Researcher: The target is a transcription elongation factor from unclassified Candidatus Bathyarchaeota, possibly one domain of it: MGRRRKKEEKIIRKTLPELFLCPNCAKNSIKVTIDPKNNLAGIRCSACHLHGRITIEPNTAPVDAYSIFVDKYYEEEATHKVG

The starting minibinder is: GNEEEEIRRNRAARERARRLARARRRFEIFRRMIPHFSKEQIENALQIFDYYQDQYREYEEDEVYQFYYQFYDQGKREAKRRLEEIEEEERRRR

Here is the predicted structure of the unmutated complex.
């Protein structure tokens, strides 16, 4: 019987934070934390320690916050490549 | 009763729809990242995609698993194509 059987499926879908691919180190280590009360999302890589905060709308899903963060990451990388 | 079963079905359908939407967005974000990745970063991503496909195997009867499987498979093909482009560029520079 697999360790990720049907019983754990319900818990996993509801409670585990989703991890995302890091744009800096390409490891599956990005964690998104939503703070809907303050309209903020925190993004952090546990492997290379890349991090940031972004302003979000009240119903923003973690993946949408991650999308905004990745877009900003590449926009900032482009502007800083000159220096 | 039938009403309880219908409520449970509707809840499951909404949850599946949310999971599918999230999976689609993850794929679209990955596609935007591929042009920026180095050769090493692409290789890491391929290993991660294999890992996730393996993790979803237990949910084979789930419509979301079917989408994830196809999604990661397409992502691996796109990443491999980009890797080939990088290697071709390296050969031309030599």
């Amino acid at each position: 019987m697999g360790r990720r059987r049907k019983k754990e499926e319900k818990i996993i879908r509801k409670t585990l934070p989703e991890l995302f691919l890091c744009p800096n180190c390409a490891k599956n280590s990005i964690k998104v934390t939503i703070d809907p009360k303050n309209n903020l999302a925190g993004i952090r890589c546990s492997a290379c320690h890349l991090h940031g905060r972004i302003t979000i709308e009240p119903n923003t899903a973690p993946v949408d916050a991650y999308s905004i963060f990745v877009d900003k990451y590449y926009e900032e990388e482009a502007t800083h490549k000159v220096g | 009763g039938n009403e309880e079963e219908e409520i449970r079905r509707n809840r499951a359908a909404r949850e599946r729809a949310r999971r599918l939407a999230r999976a689609r967005r993850r794929f679209e974000i990955f596609r935007r990242m591929i042009p920026h990745f180095s050769k090493e970063q692409i290789e890491n991503a391929l290993q991660i995609f294999d890992y996730y496909q393996d993790q979803y195997r237990e949910y084979e009867e789930d419509e979301v698993y079917q989408f994830y499987y196809q999604f990661y498979d397409q992502g691996k093909r796109e990443a491999k194509r980009r890797l080939e482009e990088i290697e071709e560029e390296e050969r031309r520079r030599r």

Modeller: All structures and binding outcomes here are computer predictions, not measurements.

Researcher: What does E4->Y + R19->M do in the binder's first helix?

Modeller: It is predicted to boost binding, and this variant becomes the best design so far. R19 has no steady partner, whereas M19 lies against target L16, a natural match of nonpolar side chains. Position 4 makes no steady contact either way. Elsewhere, binder F49 gains contact with target L21 as binder F37 loses it. The methionine is the likelier contributor, but the substitutions are not separated.

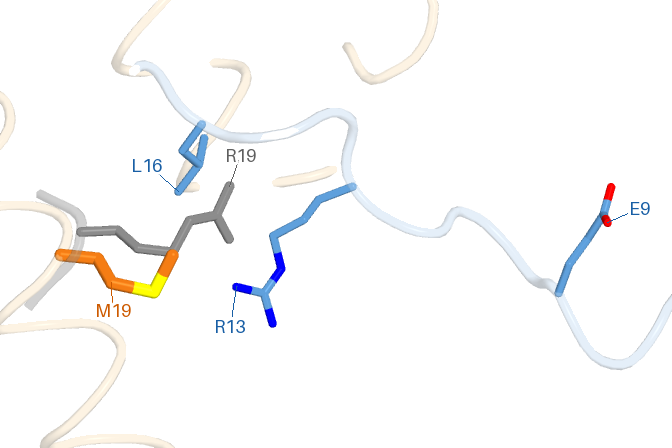
R19->M with target E9, R13 and L16, showing the old side chain in gray, the new in orange and target residues in blue. In every panel, a dashed line is a polar contact in that particular model; the text goes by what most predictions agree on, which may be fewer bonds.

Researcher: Building on that, what about I29->T + Y56->L?

Modeller: The pair is predicted to be harmful and is not kept. In helix 1, T29 retains isoleucine's contacts with target Y66, S67 and V70 and adds a hydrogen bond to S67. In helix 2, Y56 only grazes target T15, L16 and P17, while L56 meets I11 and T15. Binder N44 also loses its hold on target C25 and A26. Neither substitution can be singled out.

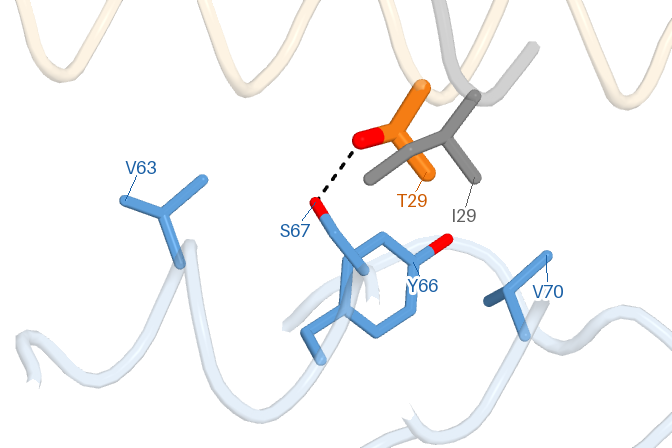
I29->T beside target V63, Y66, S67 and V70.

Researcher: How does R22->Y + M33->F + Y59->R fare?

Modeller: It is predicted to diminish binding greatly. Beforehand, binder R22 brushes target V63, binder Y59 touches target I11 from a loop, and binder M33 sits among target L21, P23, V70 and Y74. The variant cannot be placed reliably on the target, so its contacts are unknown. A rigid ring may not fit where methionine does, but that is only a guess.

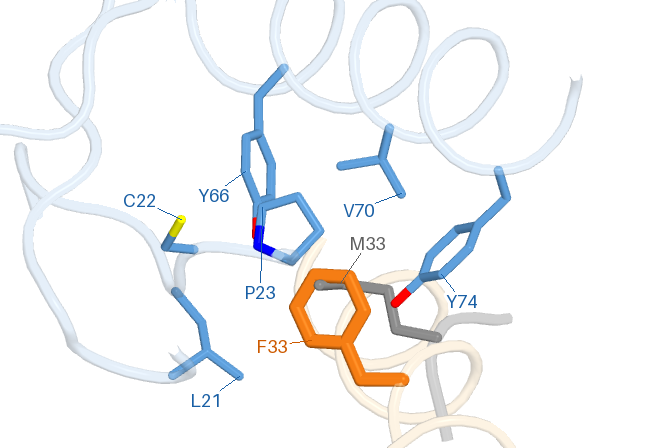
M33->F among target L21, P23, Y66, V70 and Y74.

Researcher: And M33->I by itself?

Modeller: That is predicted to be very harmful, so M33 stays. Isoleucine still touches target P23 and V70 but loses L21 and Y74, and binder N44 comes away from target C25 and A26. Being hydrophobic is apparently not enough here. This pocket between a target loop and helix seems to need methionine's long, flexible, unbranched chain.

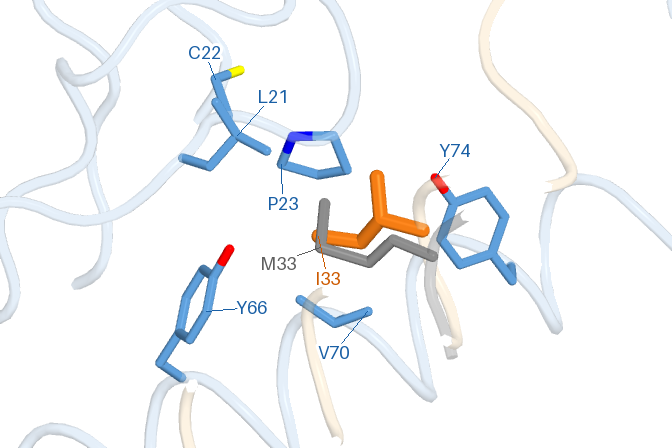
M33->I among target L21, P23, Y66, V70 and Y74.

Researcher: What happens with I29->T + F30->H + Q55->N?

Modeller: The combination is predicted to be helpful, and all three substitutions enter the best design so far. F30 simply rests against target L21. H30 keeps that contact, reaches target Y66, and hydrogen-bonds to both Y66 and the L21 backbone. T29 again bonds to target S67, while position 55 has no steady contact before or after. Since T29 also appears in a losing variant, histidine's polar ring is a plausible source of the gain, though it is not isolated.

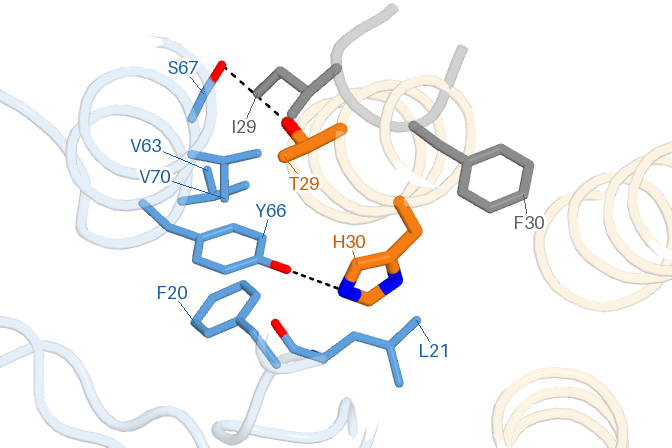
I29->T + F30->H with target F20, L21, Y66, S67 and V70.

Researcher: What is the effect of Y52->I in helix 2?

Modeller: It is predicted to diminish binding, and the tyrosine is retained. Y52 contacts target P17 and N28 and hydrogen-bonds to N28, whereas I52 has no lasting contact. Isoleucine is shorter and has no hydroxyl, which probably leaves it unable to engage this loop.

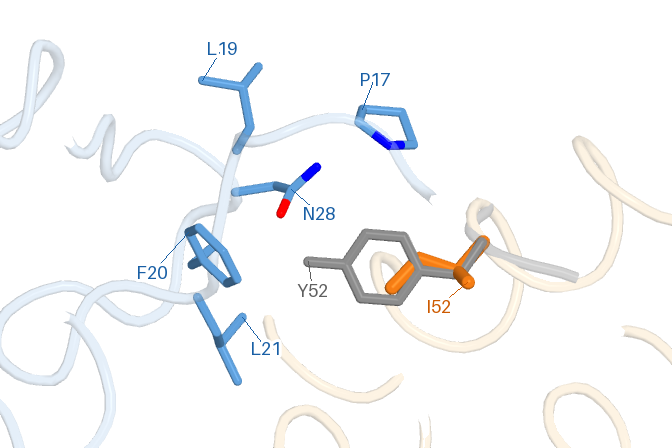
Y52->I near target P17, L19, F20, L21 and N28.

Researcher: How about A45->F + E61->L?

Modeller: This variant is predicted to be severely harmful. A45, in helix 2, only skims target L21 and A26. F45 does contact L21, but binder I48 and F49 lose that leucine, and binder H30 loses its bond to the leucine's backbone. Loop position 61 has no steady contact in either form. The large ring seems to crowd out its neighbours.

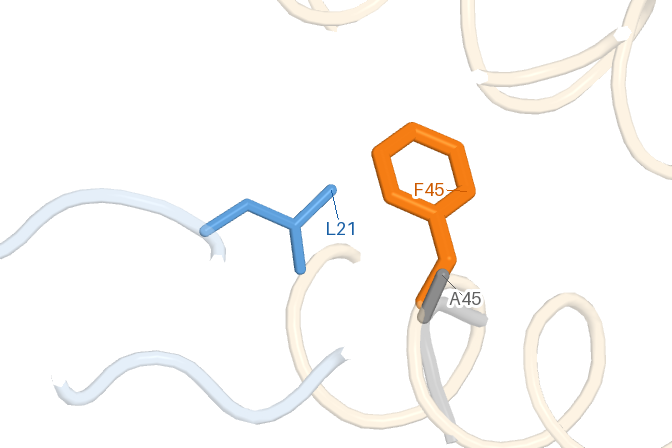
A45->F next to target L21.

Researcher: What comes of R9->H + H30->M?

Modeller: Together they are predicted to diminish binding, so neither is kept. M30 still touches target L21 but gives up the Y66 contact and histidine's hydrogen bonds to both residues. Binder position 9 has no steady partner before or after, which supports the idea that the polar bonds at position 30 matter.

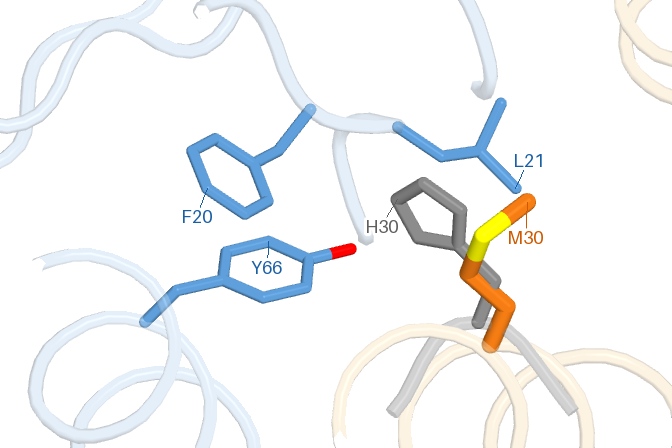
H30->M with target F20, L21 and Y66.

Researcher: And E15->L + Y59->W?

Modeller: They are predicted to be harmless but bring no gain, and the best design so far stands. Binder position 15 engages nothing steadily either way. Y59 lies against target I12, while W59 meets K10, R13 and K14 instead. The aromatic rings may simply be trading comparable contacts along this target loop.

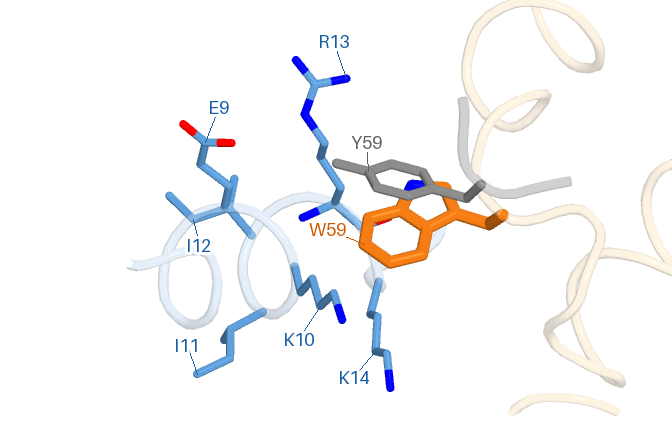
Y59->W alongside target residues E9 through K14.

Researcher: What does N44->D + I48->K do in helix 2?

Modeller: It is predicted to diminish binding sharply. N44 lightly touches target C25 and A26, and D44 loses even that. K48 keeps isoleucine's contacts with target L21 and N28 but not K27. Binder M33 also loses target V70, and binder F49 loses target L21. A positive charge may sit poorly between the target's nonpolar L21 and positive K27, although the aspartate could share the blame.

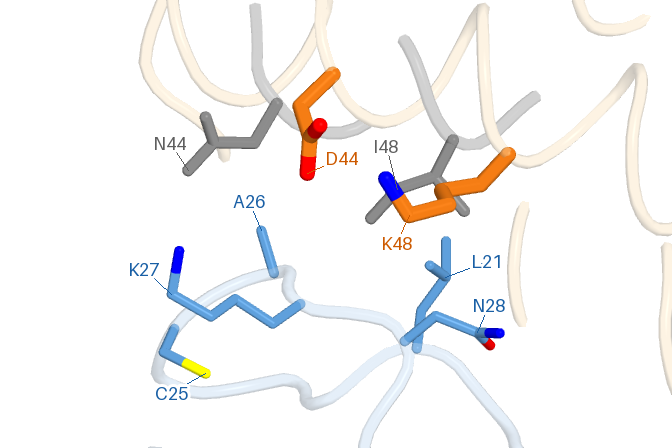
N44->D + I48->K with target L21, C25, A26, K27 and N28.

Researcher: How does A45->I + N55->Y + F67->N turn out?

Modeller: The set is predicted to be harmful and is dropped. I45 contacts target L21 more fully than alanine does, and Y55 finds target K14 where asparagine has no partner. Position 67, in helix 3, makes no steady contact either way. Meanwhile, binder R32 loses its hydrogen bond to target S67. The contacts give no clear cause, but both variants with a larger residue at position 45 fare poorly, suggesting limited room.

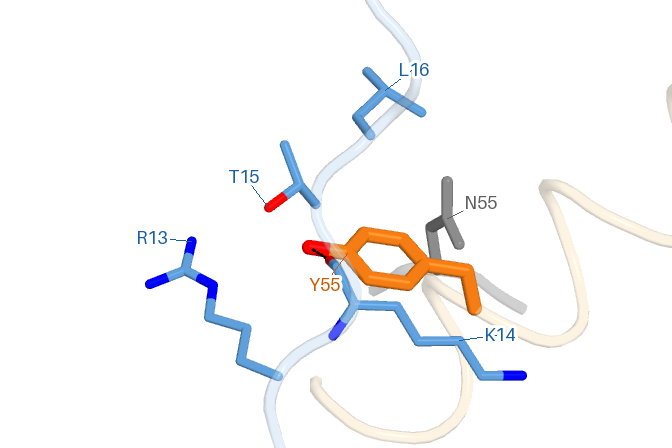
N55->Y near target R13, K14, T15 and L16, with the old binder laid onto the new pose.

Researcher: What about F37->Y + E61->R, both in binder loops?

Modeller: This is predicted to be neutral and is not carried forward. F37 touches target L21 and A26. Y37 keeps A26, exchanges L21 for P23 and hydrogen-bonds to the target C22 backbone, while binder position 61 remains unengaged. The new bond may only repay the cost of taking a hydroxyl out of water.

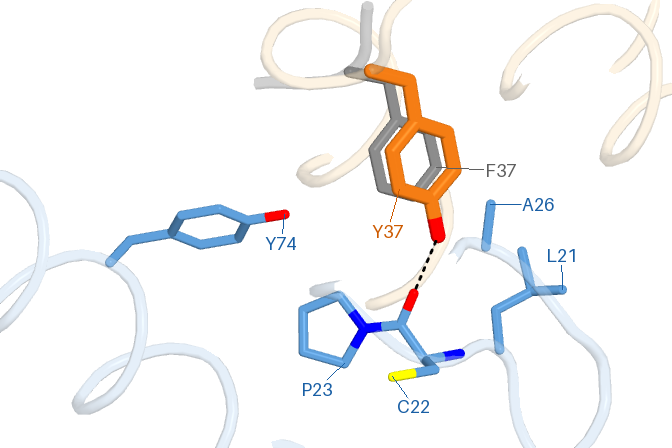
F37->Y with target L21, C22, P23, A26 and Y74.

Researcher: And R26->I in helix 1?

Modeller: That substitution is predicted to be harmful, so R26 remains. The arginine lies along target P17 and F20 and hydrogen-bonds to the backbone of P17 and L19. Isoleucine keeps only F20, and the binder shifts on the target. Binder R22 picks up a bond to the target P17 backbone, but that apparently cannot replace a long hydrogen-bond donor at position 26.

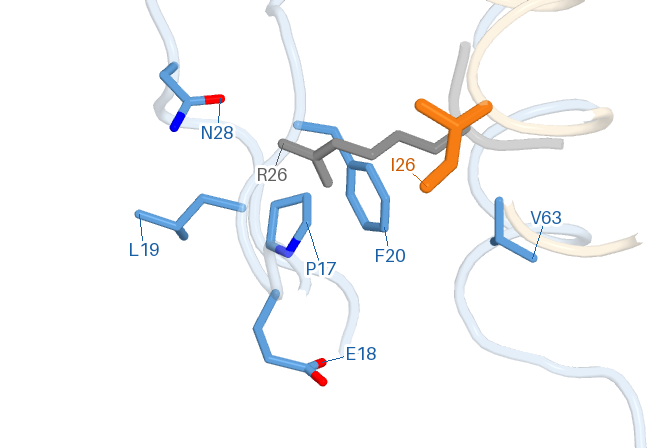
R26->I near target P17, E18, L19 and F20.

Researcher: What follows from Q47->E + E63->P?

Modeller: Binding is predicted to stay about the same, and the pair is left out. Neither position 47 in helix 2 nor position 63 in helix 3 holds the target, before or after, which may explain the tolerance. Elsewhere, binder Y65 gains a backbone bond to target K14, and binder I48 loses target K27.

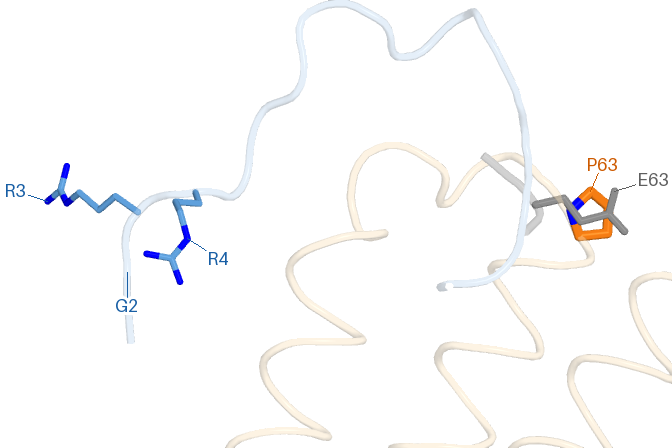
E63->P with target G2, R3 and R4.

Researcher: How does A13->Q + Y51->Q compare?

Modeller: It is predicted to be harmless, without a benefit to carry forward. Binder position 13 has no steady contact in either form, and Q51 gives up only tyrosine's glancing touch on target N28. Binder Y68 also loses target L16. Unlike its neighbour Y52, binder Y51 appears dispensable.

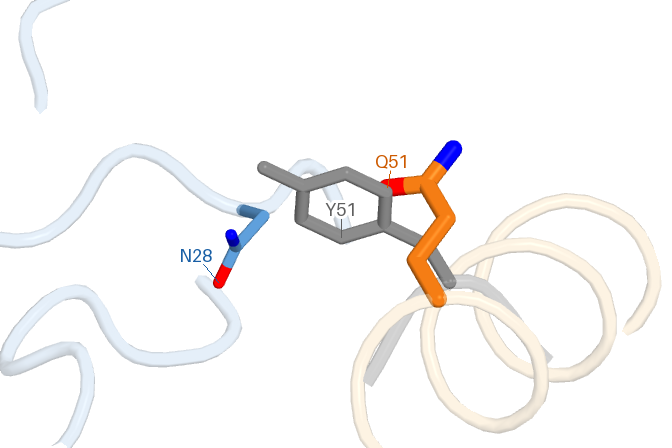
Y51->Q beside target N28.

Researcher: What does I48->A do alone?

Modeller: It is predicted to boost binding, making this the best design so far. I48 presses against target L21, K27 and N28, whereas A48 only grazes L21 and N28. However, binder N44 now hydrogen-bonds to the target C25 backbone and contacts K27, and binder Y65 gains target L16, although binder R32 loses its bond to target S67. The smaller side chain may let helix 2 settle more comfortably against the target loop.

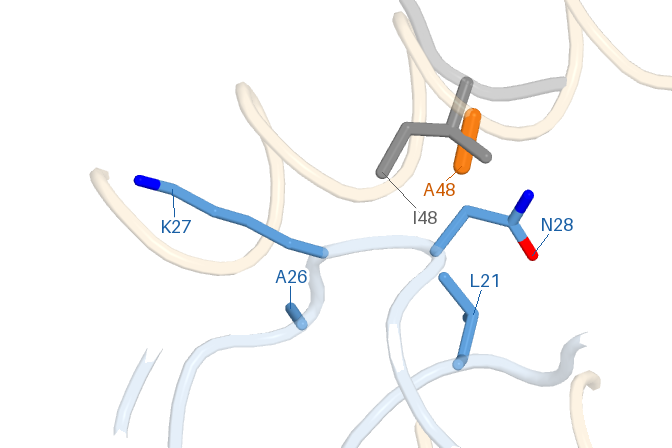
I48->A with target L21, A26, K27 and N28.

Researcher: From there, what about A21->Y + Y59->F + E61->D?

Modeller: The variant is predicted to make no real difference and is not adopted. Binder Y21 touches and hydrogen-bonds to target D64, where alanine has no partner. F59 keeps target K14 but loses tyrosine's contact and backbone bond with I12, as expected without the hydroxyl. Binder position 61 still has no steady contact. The gain and loss may cancel.

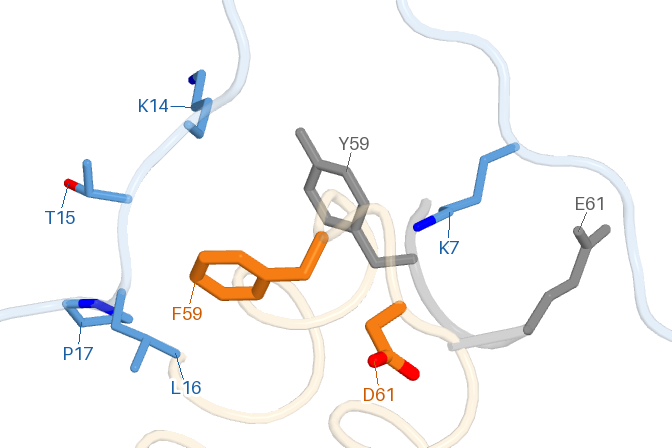
Y59->F + E61->D near target K7, K14, T15, L16 and P17, with the old binder laid onto the new pose.

Researcher: Which design is best overall?

Modeller: It carries E4->Y + R19->M + I29->T + F30->H + I48->A + Q55->N, which together are predicted to boost binding greatly over the start, with a confidently modelled interface.

Its sequence is: GNEYEEIRRNRAARERARMLARARRRFETHRRMIPHFSKEQIENALQAFDYYQDNYREYEEDEVYQFYYQFYDQGKREAKRRLEEIEEEERRRR

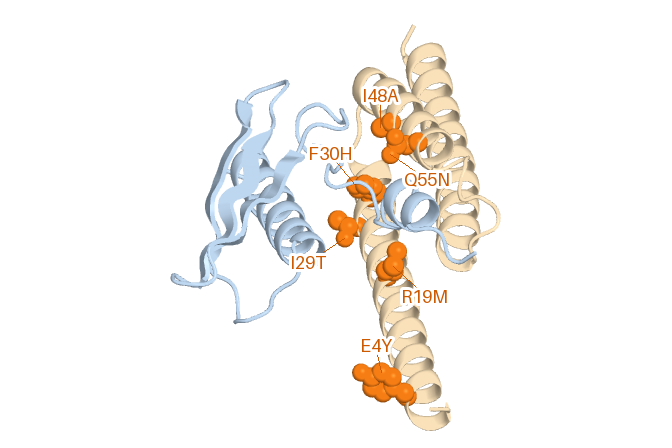
The whole final complex, with the target in pale blue, the binder in pale orange and side chains that differ from the start as orange spheres.

Researcher: What does this target want from a binder?

Modeller: The predictions favor a first helix that bridges the target's helix and the loop around target L21. The clearest needs are a flexible methionine at binder position 33 for the hydrophobic pocket, an arginine at 26 to bond to the loop backbone and, in helix 2, a tyrosine at 52 to reach target N28. Histidine at 30, accompanied by threonine at 29, also looks favorable for combining close contact with hydrogen bonds, though that evidence comes from combined substitutions.

Around this core, binder R25 and R32 form modelled salt bridges with target D64 and D71, and binder Y56, Y59, Y65 and Y68 line the target stretch from I12 to P17. Other aromatic residues appear acceptable at binder positions 37 and 59.

Where helix 2 faces target L21, the predictions favor small residues, with alanine at 45 and 48 and a neutral asparagine nearby at 44. They argue against extra bulk at 45, the charged combination of D44 and K48, branching at 33, and removing the hydrogen-bonding groups at 26, 30 or 52.